Editing a minibinder against a bacterial flagellar sigma factor

The target was the bacterial RNA polymerase sigma factor for the flagellar operon.

Target sequence: MNSLYTAEGVMDKHSLWQRYVPLVRHEALRLQVRLPASVELDDLLQAGGIGLLNAVERYDALQGTAFTTYAVQRIRGAMLDELRSRDWGAAQRATQRA

Starting binder, 80 residues: SIRPSLENIVTNWQIVVGLSMPKGERKEVRRKAKEIARLVAEGKIEEAFQKLFAAMEEYRDKVSPELVEAAKELYEEYRQ

Computed backbone of the complex, before any changes:
């Protein structure tokens, strides 16, 4: 069973993934404008994609949080974790500017 | 404009394929995605599609049929 409950109803994992991939790009672009040029968009996209994948696989609607809210948190956290592993200063500045 | 939709498909492809493989094997996928994105940014849309289709074929076991169909549908819209 790959179906999940969301604010939009029951969706399979493929549909949920495809629906929310633009959110990953949105969050990556939003963060990139505040980062050094050495941080490529592709690095943020890959990290944010891991965040979305984890959100899709671990989301529990019974906890009462909307999937979009949960996914944003997972995506942002994953991108910040990637920045921390590559450039501590950039991660701290991006977090404080949010 | 076709460009934002193509960029979203390339993004989806890069993420899905990269996540289906060990971390150490993702560099090639990232390089391919950057090349396609560069072609889109340069306005070389036909070339970007052809590179995308080649990449989808190379990683066919890791790409959902829905994503391949979305790319084909976008390409047909582009050609009209």
């Amino acid at each position: 069973m790959n179906s999940l409950y969301t604010a939009e109803g029951v969706m399979d994992k493929h549909s949920l993934w495809q629906r929310y991939v633009p959110l990953v790009r949105h969050e990556a672009l939003r963060l990139q404008v505040r980062l050094p040029a050495s941080v490529e968009l592709d690095d943020l996209l890959q990290a944010g994609g891991i965040g979305l994948l984890n959100a899709v696989e671990r989301y529990d609607a019974l906890q009462g949080t909307a999937f979009t809210t949960y996914a944003v948190q997972r995506i942002r956290g994953a991108m910040l974790d990637e920045l921390r592993s590559r450039d501590w200063g950039a991660a701290q500045r991006a977090t404080q500017r949010a | 404009s076709i460009r934002p939709s193509l960029e979203n498909i390339v993004t989806n492809w890069q993420i899905v394929v990269g996540l289906s493989m060990p971390k150490g094997e993702r560099k090639e996928v990232r390089r391919k995605a950057k090349e396609i994105a560069r072609l889109v940014a340069e306005g070389k849309i036909e070339e970007a599609f052809q590179k995308l289709f080649a990449a989808m074929e190379e990683y066919r076991d890791k790409v959902s049929p829905e994503l391949v169909e979305a790319a084909k549908e976008l390409y047909e819209e582009y050609r009209q």

The structures and binding effects described here, however plausible, were all computed rather than measured.

The first variant was L19P+R30Q. Binder L19, in helix 1, lay against target W17 and I50, while R30, in helix 2, only grazed target D42 and D43. The predicted verdict was reduced binding, so the starting design remained the running best. The variant could not be placed reliably on the target, leaving its contacts unknown. Proline lacks the backbone NH needed for helical hydrogen bonding, so it may have distorted helix 1.

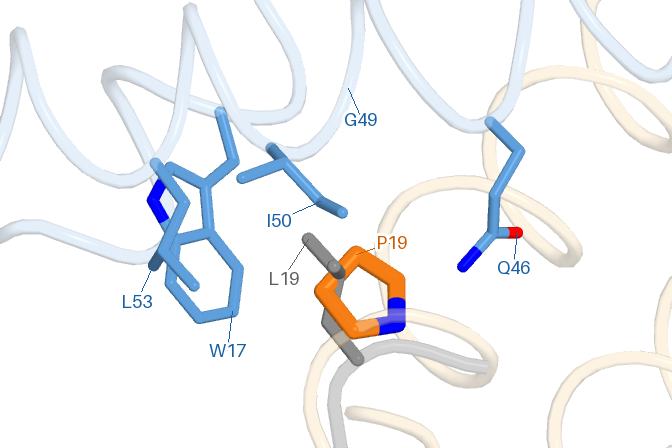
L19P near target W17, Q46, G49, I50 and L53, with the old side chain gray, the new one orange and target residues blue. The close-ups each come from a single predicted structure, whose polar contacts are dashed; a bond that most other predictions lack is treated as absent in the text.

I15T+V16I changed two neighbors in helix 1. Binder I15 rested on target W17, L45 and G49, and V16 also met W17. With these edits, the binder's modelled hold on the target loosened, and both were dropped. No dependable pose emerged. Threonine would bring a hydroxyl to a nonpolar patch, and isoleucine might crowd the tryptophan, so either could have been responsible.

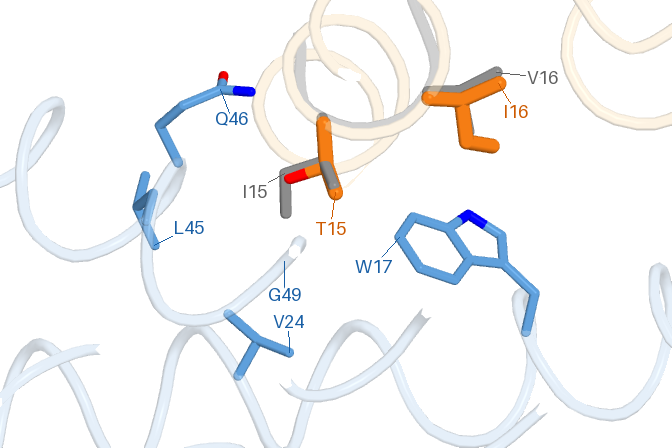
I15T+V16I, overlaid on the earlier design's pose, beside target W17, V24, L45, Q46 and G49.

Next came Q14N+S64Q. Binder Q14, in helix 1, brushed target D42, L45 and Q46, and the loop residue S64 lightly met target H14 and Q18. Following these edits, the binder was predicted to bind more weakly, and neither was kept. Its position was uncertain. Asparagine offers the same amide as glutamine on a shorter arm and may have fallen short of the target, though such faint original contacts explained little.

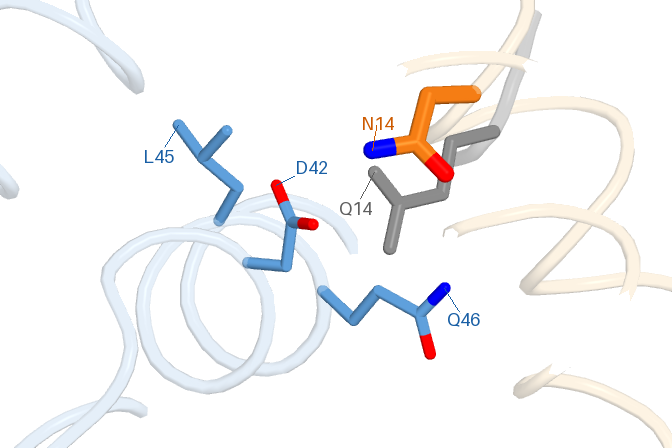
Q14N beside target D42, L45 and Q46.

In G18S+E66K, binder G18 of helix 1 had been just within reach of target Q46, and E66 of helix 4 had skimmed target H14 and Q18. Relative to the running best, the pair made a poorer predicted binder and was set aside. There was no trustworthy complex to inspect. Adding a side chain at a glycine can obstruct a close approach, and reversing a charge alters local electrostatics, but the two effects could not be separated.

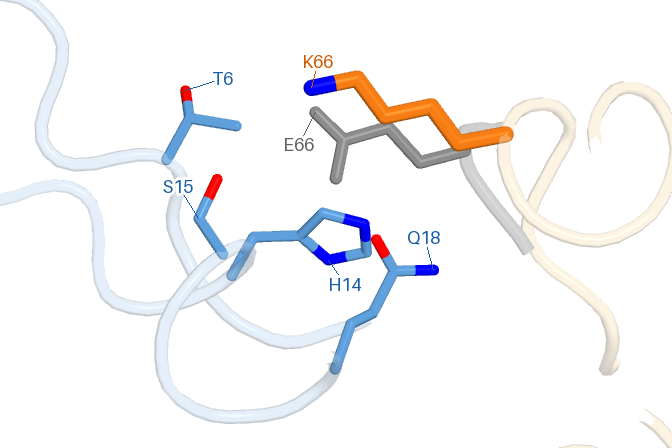
E66K near target T6, H14, S15 and Q18.

E7Q+L19F altered both ends of the contact face of helix 1. Binder E7 lay against target R25 and formed a salt bridge with it, while L19 met target W17 and I50. Under these edits, computed affinity went down, and the running best stood. The binding arrangement was unresolved. Glutamine gives up the charge that attracts arginine, and a rigid phenyl ring may have fitted the leucine's site poorly.

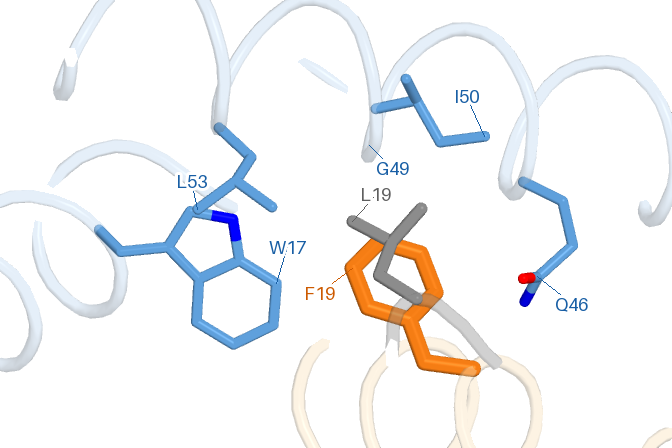
L19F among target W17, Q46, G49, I50 and L53.

L19V+L67T replaced the same leucine along with binder L67, which sat in helix 4 and had marginal contact with target Q18. Following these edits, the target was expected to be bound worse than by the running best, so they were discarded. No convincing placement was found. Both replacements are shorter than leucine and branch next to the backbone, which could have cost both reach and helix stability.

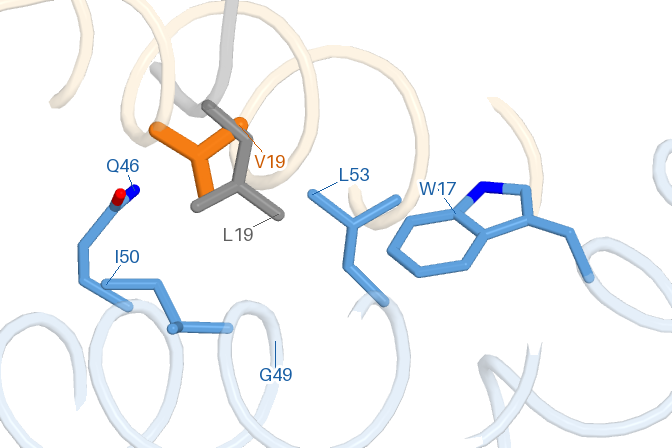
L19V with target W17, Q46, G49, I50 and L53.

I15V+E66H involved binder I15, on target W17, L45 and G49, and E66, at the fringe of target H14 and Q18. The computed verdict was reduced binding, and neither edit was retained. The pose was again doubtful. Valine is just one carbon smaller than isoleucine, but that might have left a gap in the nonpolar packing. The histidine's share was unknown.

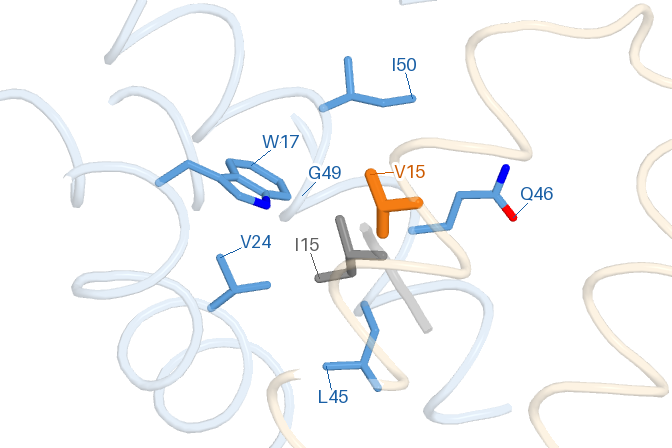
I15V beside target W17, V24, L45, Q46, G49 and I50.

E7Q+N12T addressed two polar contacts of helix 1: the salt bridge from binder E7 to target R25, and the hydrogen bond from N12 to target W17. N12 also leaned on target V21. With this pair, the predicted hold loosened, and the running best was unchanged. The new contacts could not be read with confidence. The lost charge may have mattered, or threonine's branched shape may have positioned its hydroxyl poorly for the tryptophan.

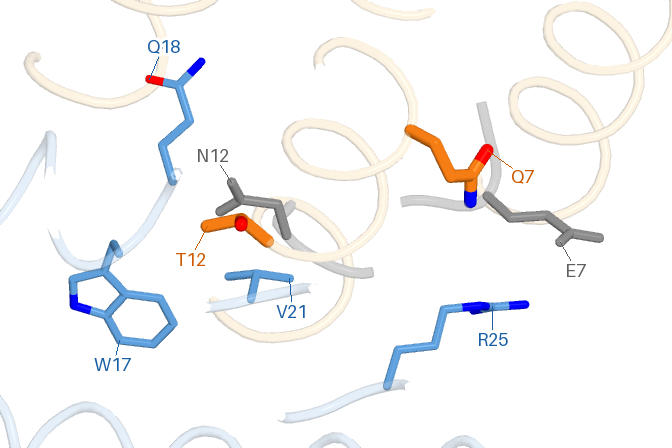
N12T+E7Q near target W17, Q18, V21 and R25.

S64N+L67R changed the loop serine that grazed target H14 and Q18 and the helix 4 leucine that grazed target Q18. Following these edits, the binder bound more weakly in the prediction, and both were abandoned. No firm binding mode appeared. A long, charged arginine might suit the leucine's surroundings badly, but the slight contacts offered no clear explanation.

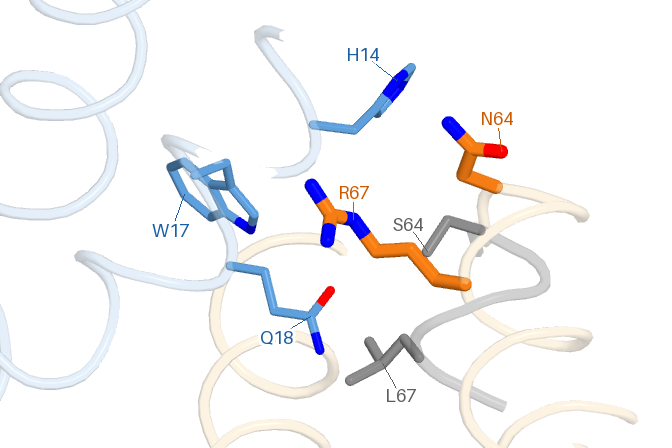
L67R+S64N beside target H14, W17 and Q18.

L19A+R26N paired the leucine on target W17 and I50 with binder R26, a helix 2 residue in passing contact with target Q46. Relative to the running best, the result was a poorer modelled binder, and it was not pursued. Its orientation was unreliable. Alanine suits helices but would remove most of the leucine's nonpolar surface, while asparagine would sacrifice the arginine's length and charge.

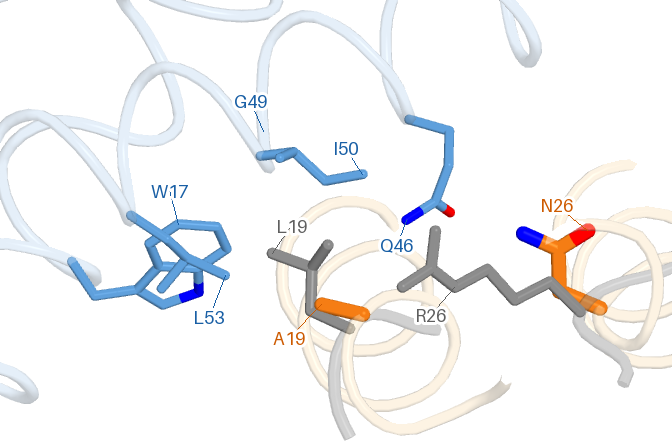
L19A near target W17, Q46, G49, I50 and L53.

N8D+L19S combined another replacement of that leucine with an edit at binder N8, which lightly touched target V21 and R25 from helix 1. Under these edits, expected affinity went down, leaving the starting design as the running best. No credible pose was obtained. Aspartate could in principle attract R25, but any benefit may have been outweighed by putting a small, polar serine against a nonpolar surface.

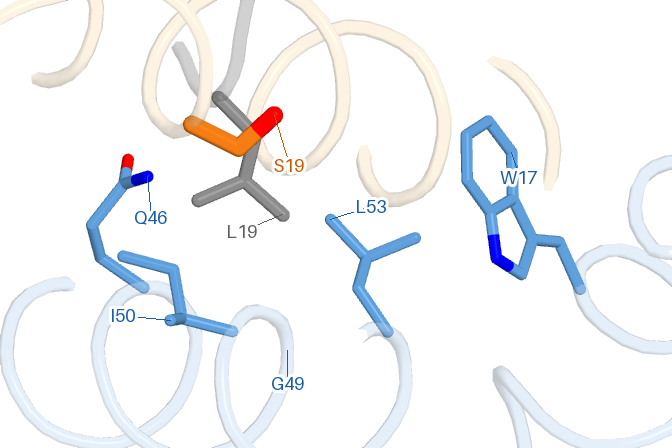
L19S among target W17, Q46, G49, I50 and L53.

L19M+R30Q again changed the leucine on target W17 and I50 and the arginine at the edge of target D42 and D43. Following these edits, the target was predicted to be bound better than by the running best, and both were carried forward. Binder M19 lay on target G49 and I50 and made a backbone hydrogen bond with target Q46, while Q30 settled against target D42. Binder I15 also gained a backbone hydrogen bond with Q46, R26 came to rest on it, and N12 pressed against target W17, although T11 left target L45.

Methionine is nonpolar, unbranched and flexible, so it plausibly followed the shallow surface at target G49 better than the shorter or stiffer residues tried. Since R30Q had also accompanied L19P, methionine was clearly favored over proline, but the gain over the start belonged to the pair.

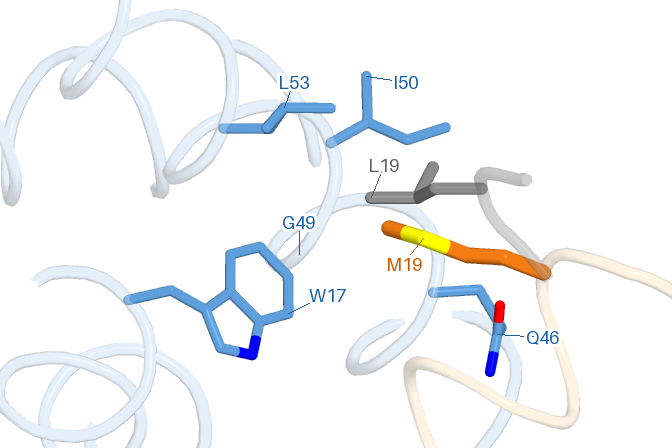
L19M beside target W17, Q46, G49, I50 and L53.

I15V+Q30E was made on this new running best, where binder I15 met target W17 and L45 and shared the backbone hydrogen bond with target Q46, and Q30 lay on target D42. The modelled verdict was reduced binding, so I15 and Q30 stayed. V15 still reached W17 and L45 but lost the hydrogen bond. E30 remained against D42, bringing negative charge close to both it and target E40. Binder N12 lost its bond and packing with W17, and T11 traded contact with target V21 for a hydrogen bond to target R25. Charge repulsion was a likely cause, though valine had now appeared in two weaker predictions and may have contributed.

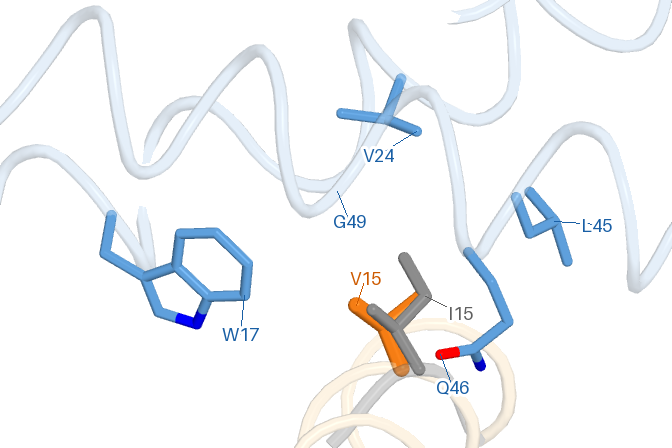
I15V with target W17, V24, L45, Q46 and G49.

E28D+A37M changed two helix 2 residues, neither in consistent contact with the target. With these edits, the computed hold tightened, and the variant became the running best. Binder D28 still made no lasting contact, whereas M37 reached target R25. The longer side chain may have added packing along the arginine's hydrocarbon stem, although it was never tested alone. Meanwhile, binder N12 lost its packing on target W17 and I15 its backbone bond with target Q46, suggesting that neither contact was essential.

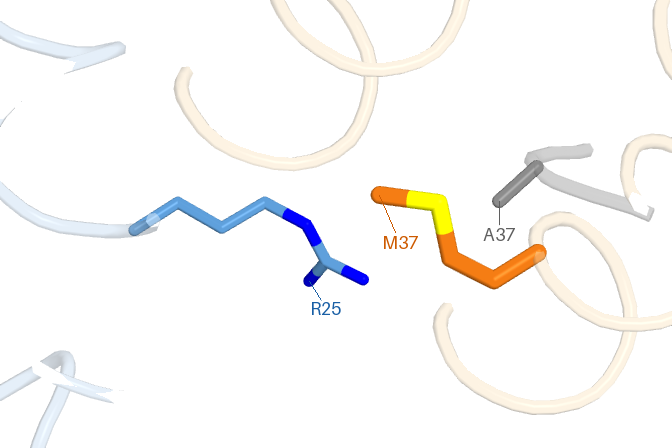
A37M beside target R25.

M19F+R26I followed. Binder M19 covered target G49 and I50 and had its backbone hydrogen bond with target Q46, while R26 by then formed a salt bridge with target D42 and lay against Q46. Following these edits, the binder was predicted to bind far more weakly, and both were rejected. It could no longer be positioned with confidence. Isoleucine cannot form a salt bridge, and phenylalanine was probably too bulky or rigid for the methionine's site, consistent with E7Q+L19F.

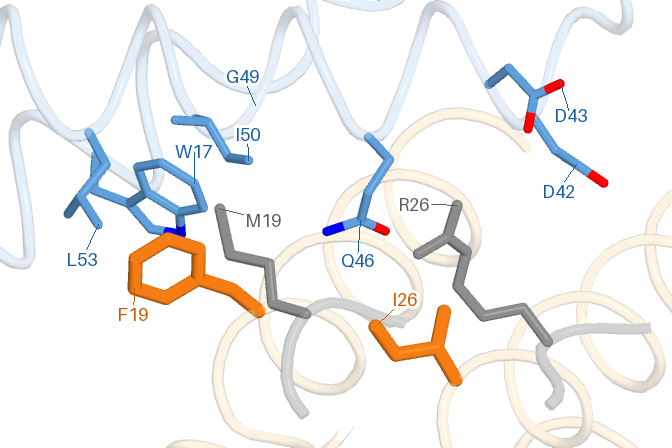
M19F+R26I among target W17, D42, D43, Q46, G49, I50 and L53.

In N12S+A70D, binder N12 had been hydrogen bonded to target W17 and resting on target V21, while A70, in helix 4, had no regular partner on the target. Relative to the running best, these edits made a better predicted binder, and both were adopted. S12 preserved both contacts and added a hydrogen bond to target Q18, and D70 formed one with target H14, although binder I15 lost contact with target V24. Serine may have fitted because it offers a hydroxyl without threonine's extra methyl group, while aspartate gave the histidine a polar partner. Either new bond could have contributed.

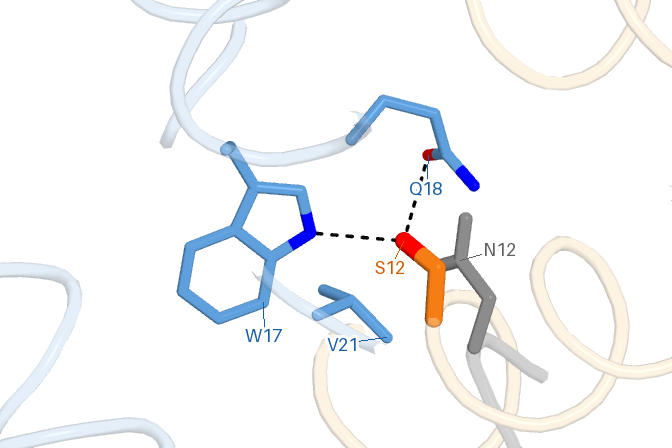
N12S near target W17, Q18 and V21.

R3P+P4I changed two residues at the start of helix 1, neither of which steadily touched the target. Under these edits, predicted affinity held roughly steady, and the running best was retained. The replacements also stayed clear of the target. Proline is usually tolerated in a helix's first turn, which, with the distance from the interface, may explain the lack of effect.

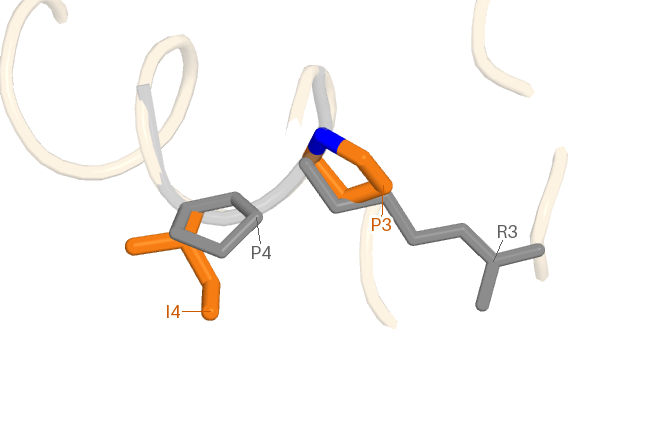
R3P+P4I, with no target residue close enough to be drawn.

The overall best design carried N12S+L19M+E28D+R30Q+A37M+A70D. It was predicted to bind far better than the start, with a confidently modelled interface.

Final binder: SIRPSLENIVTSWQIVVGMSMPKGERKDVQRKAKEIMRLVAEGKIEEAFQKLFAAMEEYRDKVSPELVEDAKELYEEYRQ

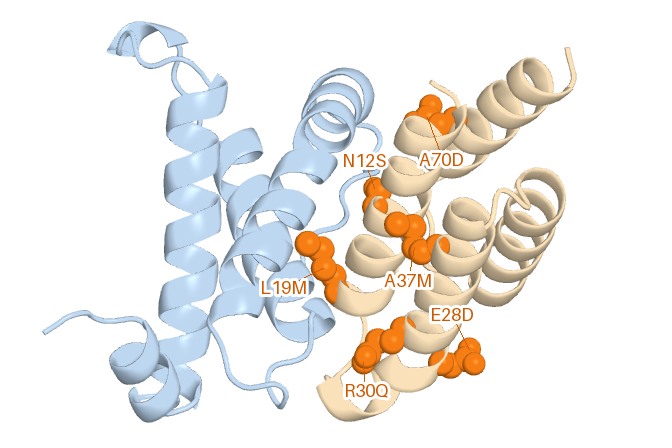
The final complex, with the target pale blue, the binder pale orange and side chains that differ from the start as orange spheres.

Because edits always came in pairs, the lessons for single positions remained inferences. The predictions favored a nonpolar center on binder helix 1, with I15 and V16 against target W17, I15 extending to target L45 and G49, and a flexible M19 over target G49 and I50. Around it, they favored binder N8 and T11 on target P22 and V21, a small hydroxyl at binder position 12 for target W17 and Q18, and Q14 hydrogen bonding with target D42 and, through the backbone, Q46.

On helix 2, the predictions favored positive side chains facing the target's acidic residues: binder K23 with D43, despite the like charge of target R86 nearby, R26 with D42, and K27 with E40, alongside a neutral Q30. Binder M37 was retained, but its contact with target R25 was not evident in the final interface. On helix 4, E66 and L67 lay against target H14, and D70 hydrogen bonded to it. The predictions argued against proline, aromatic, short or polar residues at binder position 19, shrinking I15, removing the charge of R26, and placing an acid beside target E40 and D42.